# Sequential Substitutions in a Minibinder Against EsaB

The target is the protein EsaB from Chromobacterium; the sequence shown may be only one of its domains.

Target sequence: MSKAFDPAQTLRWLSRRLASPQWSQGGLALEGALGERPARARRFDDGPTLALRLEAGEDDARRVCLSLAATEEALDDAAYLAGGRLWLLRRYPPCLTETELELLLKQQLALAQLLERKPEGQAAARPLPGSYA

Starting binder sequence: MDDDAEVVEIWAPLRRRSEDEDLADVIDEAIAAIRRVHADLGLPDGEFLLKPPNEVGGRPLYFEARADVPDPEQRDELEAALEEAFRELR

Here is the predicted structure of the unmutated complex.
């Protein structure tokens, strides 16, 4: 049945989905990769955090912060600069079912992809209905 | 609980001067101020947490700085310096 996971169970669930999982800090921190994307998780009693590395650096911090500020679904998200790269940090609720975890993780991965995209060149030639003439 | 000791969370609100001020400029000023304060205090360059401004519900713009700070006096100095720098921006 849909049992809720506490923060420790959430990290164990994540560890099974990570490539090359490594635990540290006595089991309070977890690192690895989701597909090709580096990931870091931390256990806290009020909810675990998950950070996803972006293909974006310090020069992109303004754009990433503006995008997060405009996104209602990202209220619990922050940008995290480490090692010259931005990371998308999300605080997860302390009690989630597996289905809820899968949904929130999928949403965070989608947001990470969105934040990496350059917004400018894509709209330059968008056709209007009359432009086909 | 005490695991939070490796992260210094500092709240310093930074609001737009007017509804017409470009939020991008506010963010650029905030990032530059955070970097300048870290440099002035001799803190390690390169790592900090940005909690982006949240406009939903009318909340003020908050920036969160995170650094490995070896003692409580440096943490208090960082917090005070960031609060002053953000106040000076407005």
């Amino acid at each position: 049945m849909s049992k809720a996971f506490d923060p420790a169970q959430t990290l164990r669930w994540l560890s099974r989905r990570l490539a090359s999982p490594q635990w540290s800090q006595g089991g309070l921190a977890l690192e690895g990769a989701l597909g090709e994307r580096p990931a870091r998780a931390r256990r806290f009693d009020d909810g675990p955090t998950l950070a996803l590395r972006l293909e974006a650096g310090e020069d992109d911090a303004r754009r990433v912060c503006l995008s997060l500020a405009a996104t209602e679904e990202a209220l619990d998200d922050a940008a995290y600069l480490a090692g010259g790269r931005l990371w998308l940090l999300r605080r997860y609720p302390p009690c989630l079912t597996e289905t809820e975890l899968e949904l929130l993780l999928k949403q965070q991965l989608a947001l990470a992809q969105l934040l990496e995209r350059k917004p400018e060149g894509q709209a330059a030639a968008r056709p209007l209905p009359g432009s086909y003439a | 609980m005490d695991d939070d000791a490796e992260v210094v969370e500092i709240w310093a609100p930074l609001r737009r001067r007017s509804e017409d001020e470009d939020l991008a400029d506010v963010i650029d000023e905030a990032i530059a101020a955070i970097r300048r304060v870290h440099a002035d205090l001799g803190l390690p360059d390169g790592e900090f947490l940005l909690k982006p401004p949240n406009e939903v519900g009318g909340r003020p713009l908050y920036f969160e700085a995170r650094a490995d700070v070896p003692d409580p006096e440096q943490r208090d100095e960082l917090e005070a310096a960031l609060e002053e720098a953000f106040r000076e921006l407005r």

No measured affinities support the outcomes below; structures and binding calls alike are computed predictions.

1. The first variant carries L23P in the binder's first helix, K51R in its second strand and P52A in the loop that follows. The starting design is the baseline, and it has no confidently modelled pose, so what the old residues touch cannot be read. Set against this baseline, the variant is predicted to be an inferior binder, and the starting design stays in place. The new side chains have no readable contacts either. Proline is a poor fit within a helix, which may contribute, but the three substitutions are not separated.

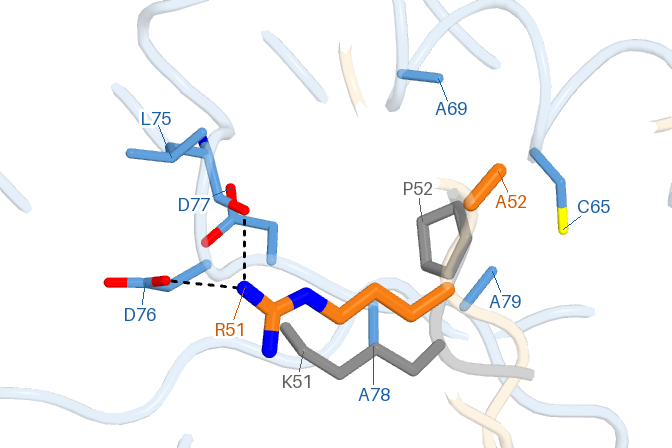
Close-up of K51R and P52A, with the old side chains in gray, the new ones in orange and target residues including C65, A69, D76 and A78 in blue. Only one of the repeated predictions is pictured each time, with dashes for its possible hydrogen bonds; the text goes by what most predictions agree on, which may be fewer bonds.

2. The next variant combines I27T in the first helix with L49A in the second strand. Both old residues are hydrophobic, and their contacts in the baseline remain unreadable. The binding outlook for I27T with L49A is strongly positive: a large predicted gain, and both substitutions are carried forward. A confident pose now appears, in which T27 packs against the target's helix residue C65 and A49 against its strand residue Y80. Smaller side chains at these two positions possibly allow a closer fit, though the pair is not separated.

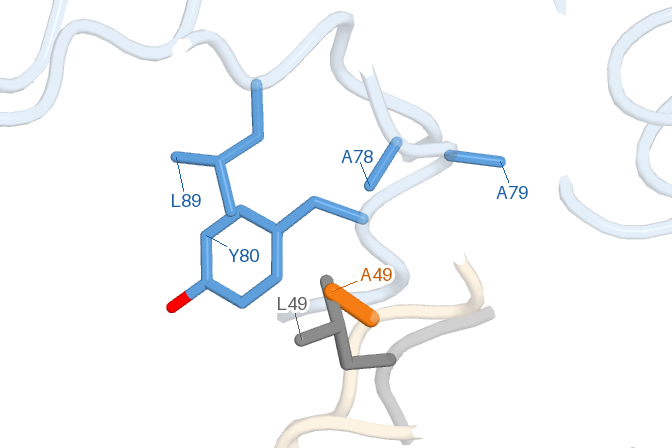
Close-up of L49A, with target residues A78, A79, Y80 and L89.

3. This variant holds R35Q, E47A and N54M. In the baseline, R35 on the first helix forms a salt bridge with the target's E58. E47 on the second strand forms one with R40, hydrogen-bonds to Y80 and packs on Y80 and A82. The side chain of loop residue N54 hydrogen-bonds to the backbone of T71 and packs on L75. The predicted outcome for engagement of the target is a large loss, and the baseline stands. No confident pose remains to show new contacts. All three substitutions remove charge or hydrogen-bonding ability, a plausible shared cause.

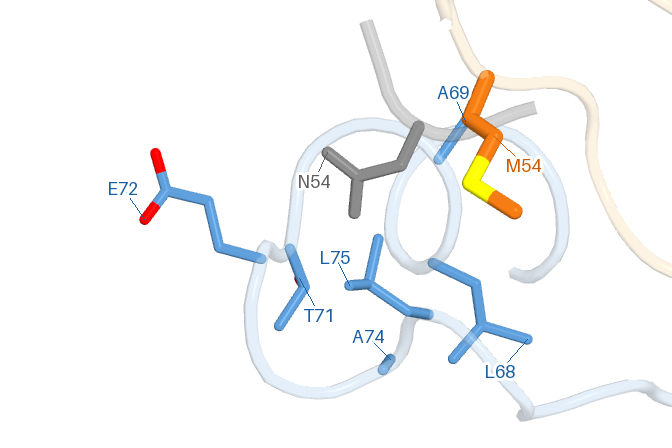
Close-up of N54M, with target residues including L68, T71, E72 and L75.

4. Here D28N, N54S and D68S are combined. In the baseline, D28 on the first helix forms a salt bridge with the target's R62, N54 makes its contacts with T71 and L75, and D68 on the third strand only grazes Y80. Following these substitutions, the modelled complex shows severely impaired binding, and the baseline is kept. The pose is no longer confident. Asparagine has no charge to offer R62, which may matter, but the shorter serine at 54 is an equally open explanation.

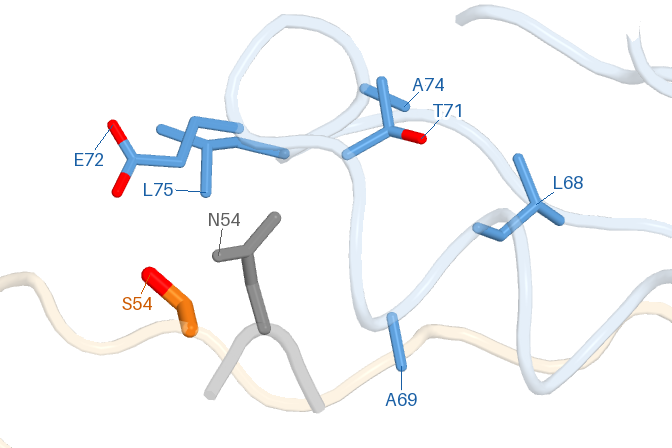
Close-up of N54S, with target residues including L68, T71, E72 and L75.

5. The fifth variant pairs L23Y on the first helix with V56I in a loop. L23 packs on the target's L66, and V56 packs on E72. Set against the baseline, the variant is predicted to bind less well, and neither substitution is retained. Y23 has no lasting contact with the target, while I56 still packs on E72. The loss of the leucine contact with L66 is the visible difference, and probably part of the reason.

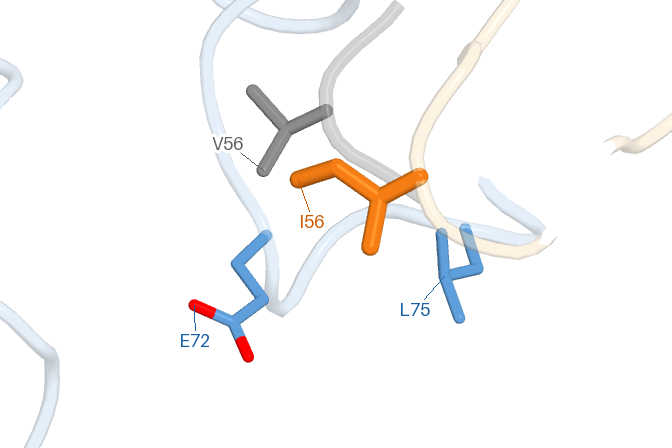
Close-up of V56I, with the old binder laid onto the new pose and target residues E72 and L75.

6. P52V and N54R fall two positions apart in the same loop. P52 packs on the target's helix residues C65, L68 and A69, next to N54 with its hydrogen bond to the T71 backbone and its packing on L75. The binding outlook for P52V with N54R is strongly negative, and the baseline is unchanged. The model gives no confident placement for either new residue. Arginine is much larger than asparagine and charged, so it may not fit the space beside T71, but valine at 52 could equally be responsible.

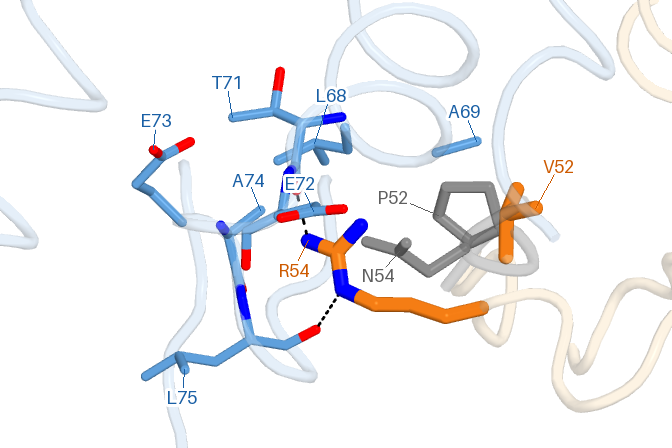
Close-up of P52V and N54R, with target residues including L68, A69, T71 and L75.

7. This variant brings together E9A, F48Q and R66E, one on each of the binder's three strands. E9 packs on the target's F44 and forms a salt bridge with R91. F48 packs on L81 and pairs with it backbone to backbone. R66 packs on L89 but lies close to R42, which has the same charge. The outcome for engagement of the target is a predicted loss, and the baseline holds. The binder adopts a different pose, where A9 pairs with L81 through its backbone and neither Q48 nor E66 keeps a steady contact. Replacing hydrophobic phenylalanine with polar glutamine probably weakens the hold on L81, but the shifted pose prevents a clean assignment.

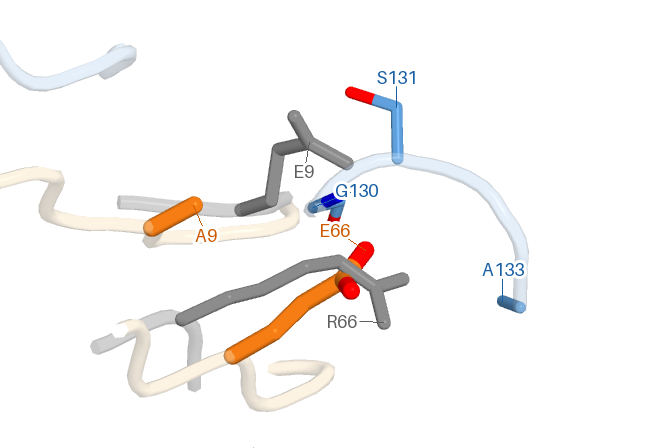
Close-up of E9A and R66E, with the old binder laid onto the new pose and target residues G130, S131 and A133.

8. A5G, K51R and R66W make up the eighth variant. A5 lies in a loop and only brushes the target's Q25, K51 packs on D76 and A78, and R66 packs on L89 near the like-charged R42. Following the three substitutions, the complex shows improved predicted binding, and all three join the baseline. G5 still makes only slight contact, now with Q25 and L28. R51 forms a salt bridge with D76, and W66 packs on Y80 and L89. Exchanging a positive charge near R42 for a broad aromatic surface is a likely contributor. K51R also appears in the weaker first variant, so its own effect is uncertain.

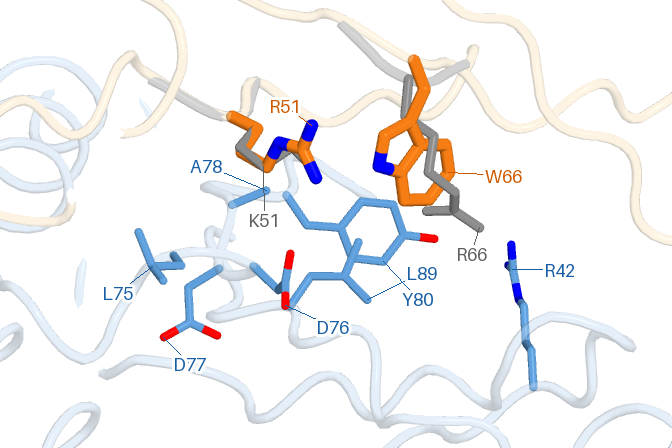
Close-up of K51R and R66W, with target residues including R42, D76, Y80 and L89.

9. Two conservative substitutions follow, E9D on the first strand and L50V on the second. E9 packs on F44 and forms a salt bridge with R91, but also sits near the target's acidic D46. L50 packs on C65 and pairs backbone to backbone with A79. Set against the new baseline, the variant is predicted to be far inferior and is not carried forward. Its contacts cannot be read with confidence. Both replacements are shorter than the originals, so lost reach is a reasonable inference.

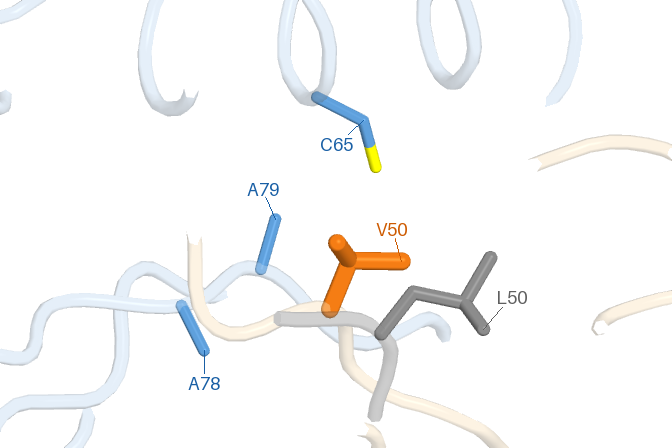
Close-up of L50V, with target residues C65, A78 and A79.

10. E47Q is tested with R59W. E47 joins R40 in a salt bridge and also engages Y80 and A82, while the side chain of loop residue R59 hydrogen-bonds to the backbone of the target's L75. The binding outlook for E47Q with R59W is strongly negative, and the baseline remains. No confident pose is recovered. Glutamine nearly matches glutamate in size but lacks its charge, so the lost attraction to R40 may count; the bulky tryptophan at 59 cannot be excluded.

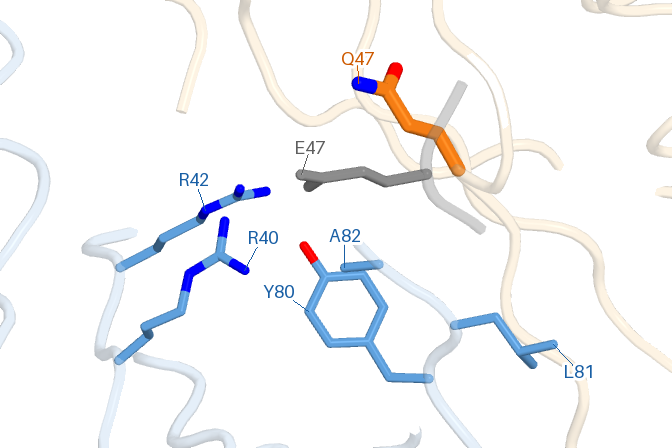
Close-up of E47Q, with the variant laid onto the baseline's pose and target residues including R40, Y80 and A82.

11. V7L and N54L both place leucine in loops. V7 packs on the target's Q25, R42 and F44, and N54 holds the T71 backbone and packs on L75. The outcome for engagement of the target is a large predicted loss, and the baseline is retained. The pose is again uncertain. Leucine at 54 cannot form the side-chain hydrogen bond that asparagine makes, a probable factor, while the effect of V7L alone stays unknown.

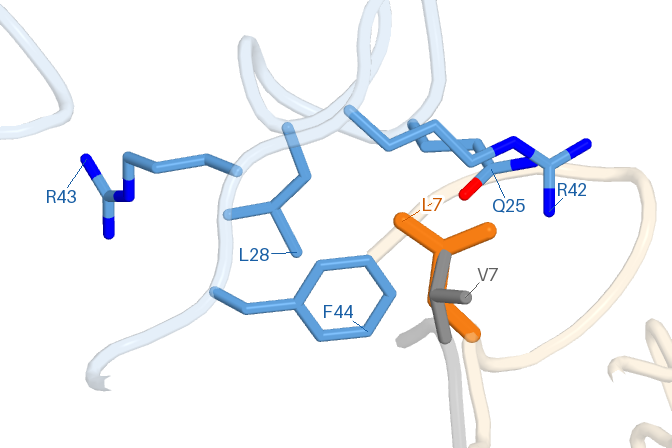
Close-up of V7L, with target residues including Q25, R42 and F44.

12. E47D shortens an acidic side chain, and N54P puts proline in the loop. The old residues are E47, bound to R40 and Y80, and N54, bound to the T71 backbone. Following these substitutions, the modelled complex shows severely impaired binding, and the baseline does not change. Neither new residue has a confident position. Aspartate keeps the charge but is shorter, so it may not reach R40 as well; proline also removes asparagine's hydrogen bond.

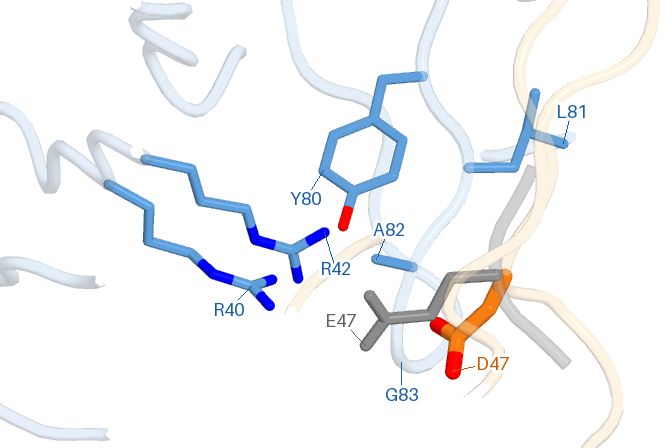
Close-up of E47D, with the variant laid onto the baseline's pose and target residues including R40, Y80 and A82.

13. The same two positions change again, as E47N and N54Y. The contacts at stake are once more those of E47 with R40, Y80 and A82, and of N54 with T71 and L75. Set against the baseline, the variant is predicted to be far inferior, and both original residues stay. No reliable new contacts emerge. Asparagine at 47 is both shorter than glutamate and uncharged, which would be expected to weaken the link to R40.

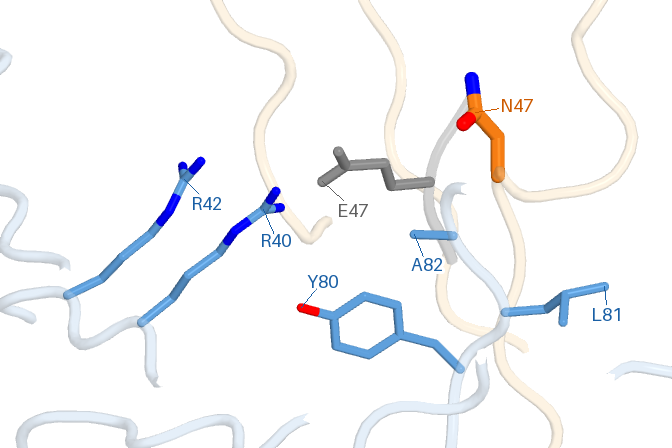
Close-up of E47N, with target residues including R40, Y80 and A82.

14. This variant reverses a charge with E9R and removes one with R59Q. E9 packs on F44 and pairs with R91 but lies near the like-charged D46, and R59 hydrogen-bonds to the backbone of L75. The binding outlook for E9R with R59Q is strongly positive, a large predicted gain, and both enter the baseline. R9 keeps its packing on F44 and hydrogen-bonds to T49, though it now sits near the positive R42; Q59 barely meets L75. Elsewhere, T27 also packs on R62 and W66 on D76, while R51 comes near the like-charged R91. Relief of the repulsion from D46 may help, but the contacts do not fully explain so large a gain.

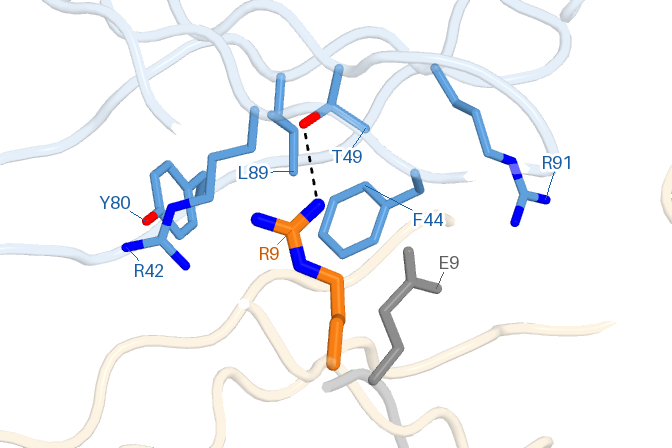
Close-up of E9R, with target residues including R42, F44, T49 and R91.

15. E47D returns, this time with P52V. E47 still bridges to R40 and contacts Y80 and A82, and P52 still packs on C65, L68 and A69. The outcome for engagement of the target is a large predicted loss, and the baseline keeps both original residues. The model offers no confident pose. The shorter reach of aspartate is again a possible cause, with P52V as the alternative.

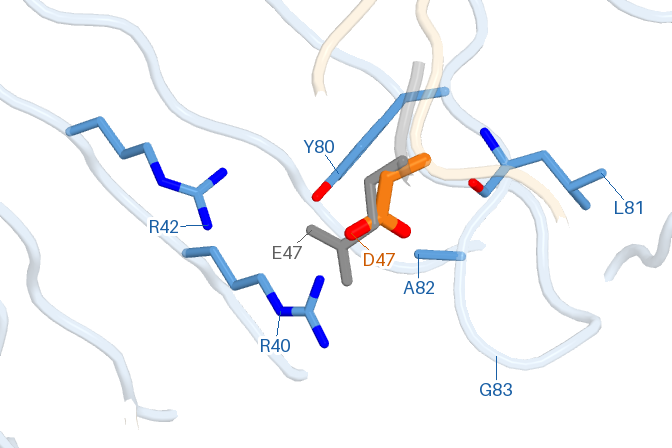
Close-up of E47D beside the unchanged baseline contacts, with target residues including R40, Y80 and A82.

16. The last variant joins D2S, E47D and E64R. D2, near the start of the chain, has no steady contact with the target. E47 holds R40 and Y80, and E64 on the third strand forms a salt bridge with R91. Following these substitutions, the modelled complex shows severely impaired binding, and the baseline stands. No confident pose is found. E64R sets a positive charge where a negative one met R91, so repulsion is a likely contributor.

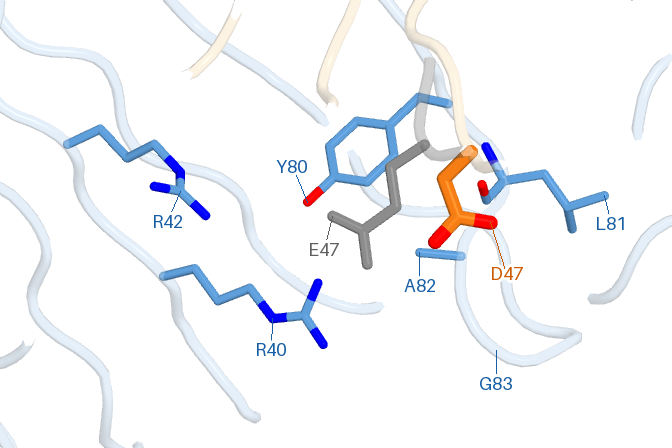
Close-up of E47D from the variant with D2S and E64R, with target residues including R40, Y80 and A82.

The best design is therefore the fourteenth variant, which carries A5G, E9R, I27T, L49A, K51R, R59Q and R66W. It is predicted to bind far better than the starting design, through a confidently modelled interface.

Final binder sequence: MDDDGEVVRIWAPLRRRSEDEDLADVTDEAIAAIRRVHADLGLPDGEFALRPPNEVGGQPLYFEAWADVPDPEQRDELEAALEEAFRELR

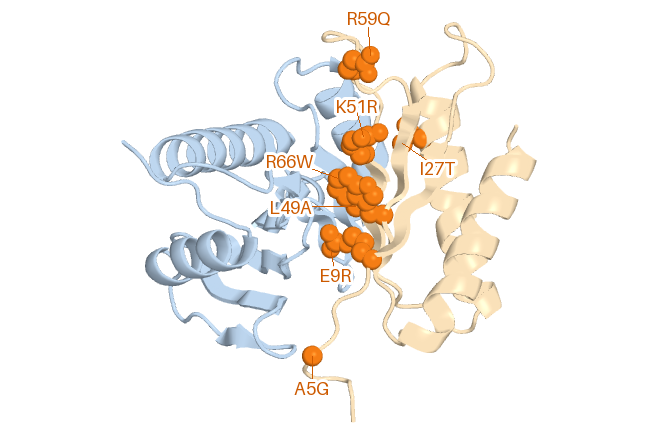
The whole final complex, with the target in pale blue, the binder in pale orange and the side chains that differ from the start as orange spheres.

Overall, the predictions favor a binder that meets EsaB's charged rim with matched charges and its strand and helix surface with well-sized hydrophobic groups. Position 47 calls for glutamate, facing R40 and Y80: alanine, glutamine, asparagine and aspartate all appear only in far weaker variants, though never alone. Position 54 calls for asparagine, whose side chain reaches the T71 backbone; six replacements there share the same fate and the same caveat. D28, R35 and E64 supply charges opposite R62, E58 and R91.

Among the hydrophobic positions, V7, L23, L50 and P52 are best left as they are, since no variant that alters them improves on its baseline. Threonine at 27 and alanine at 49 are favored as a pair. Tryptophan at 66 suits the surface around Y80 and L89, whereas arginine there sits close to R42. At position 9, arginine is favored over glutamate, though only together with R59Q. The main things to avoid are lost or reversed charges opposite the target's arginines, shortened side chains at 47, and any replacement of N54.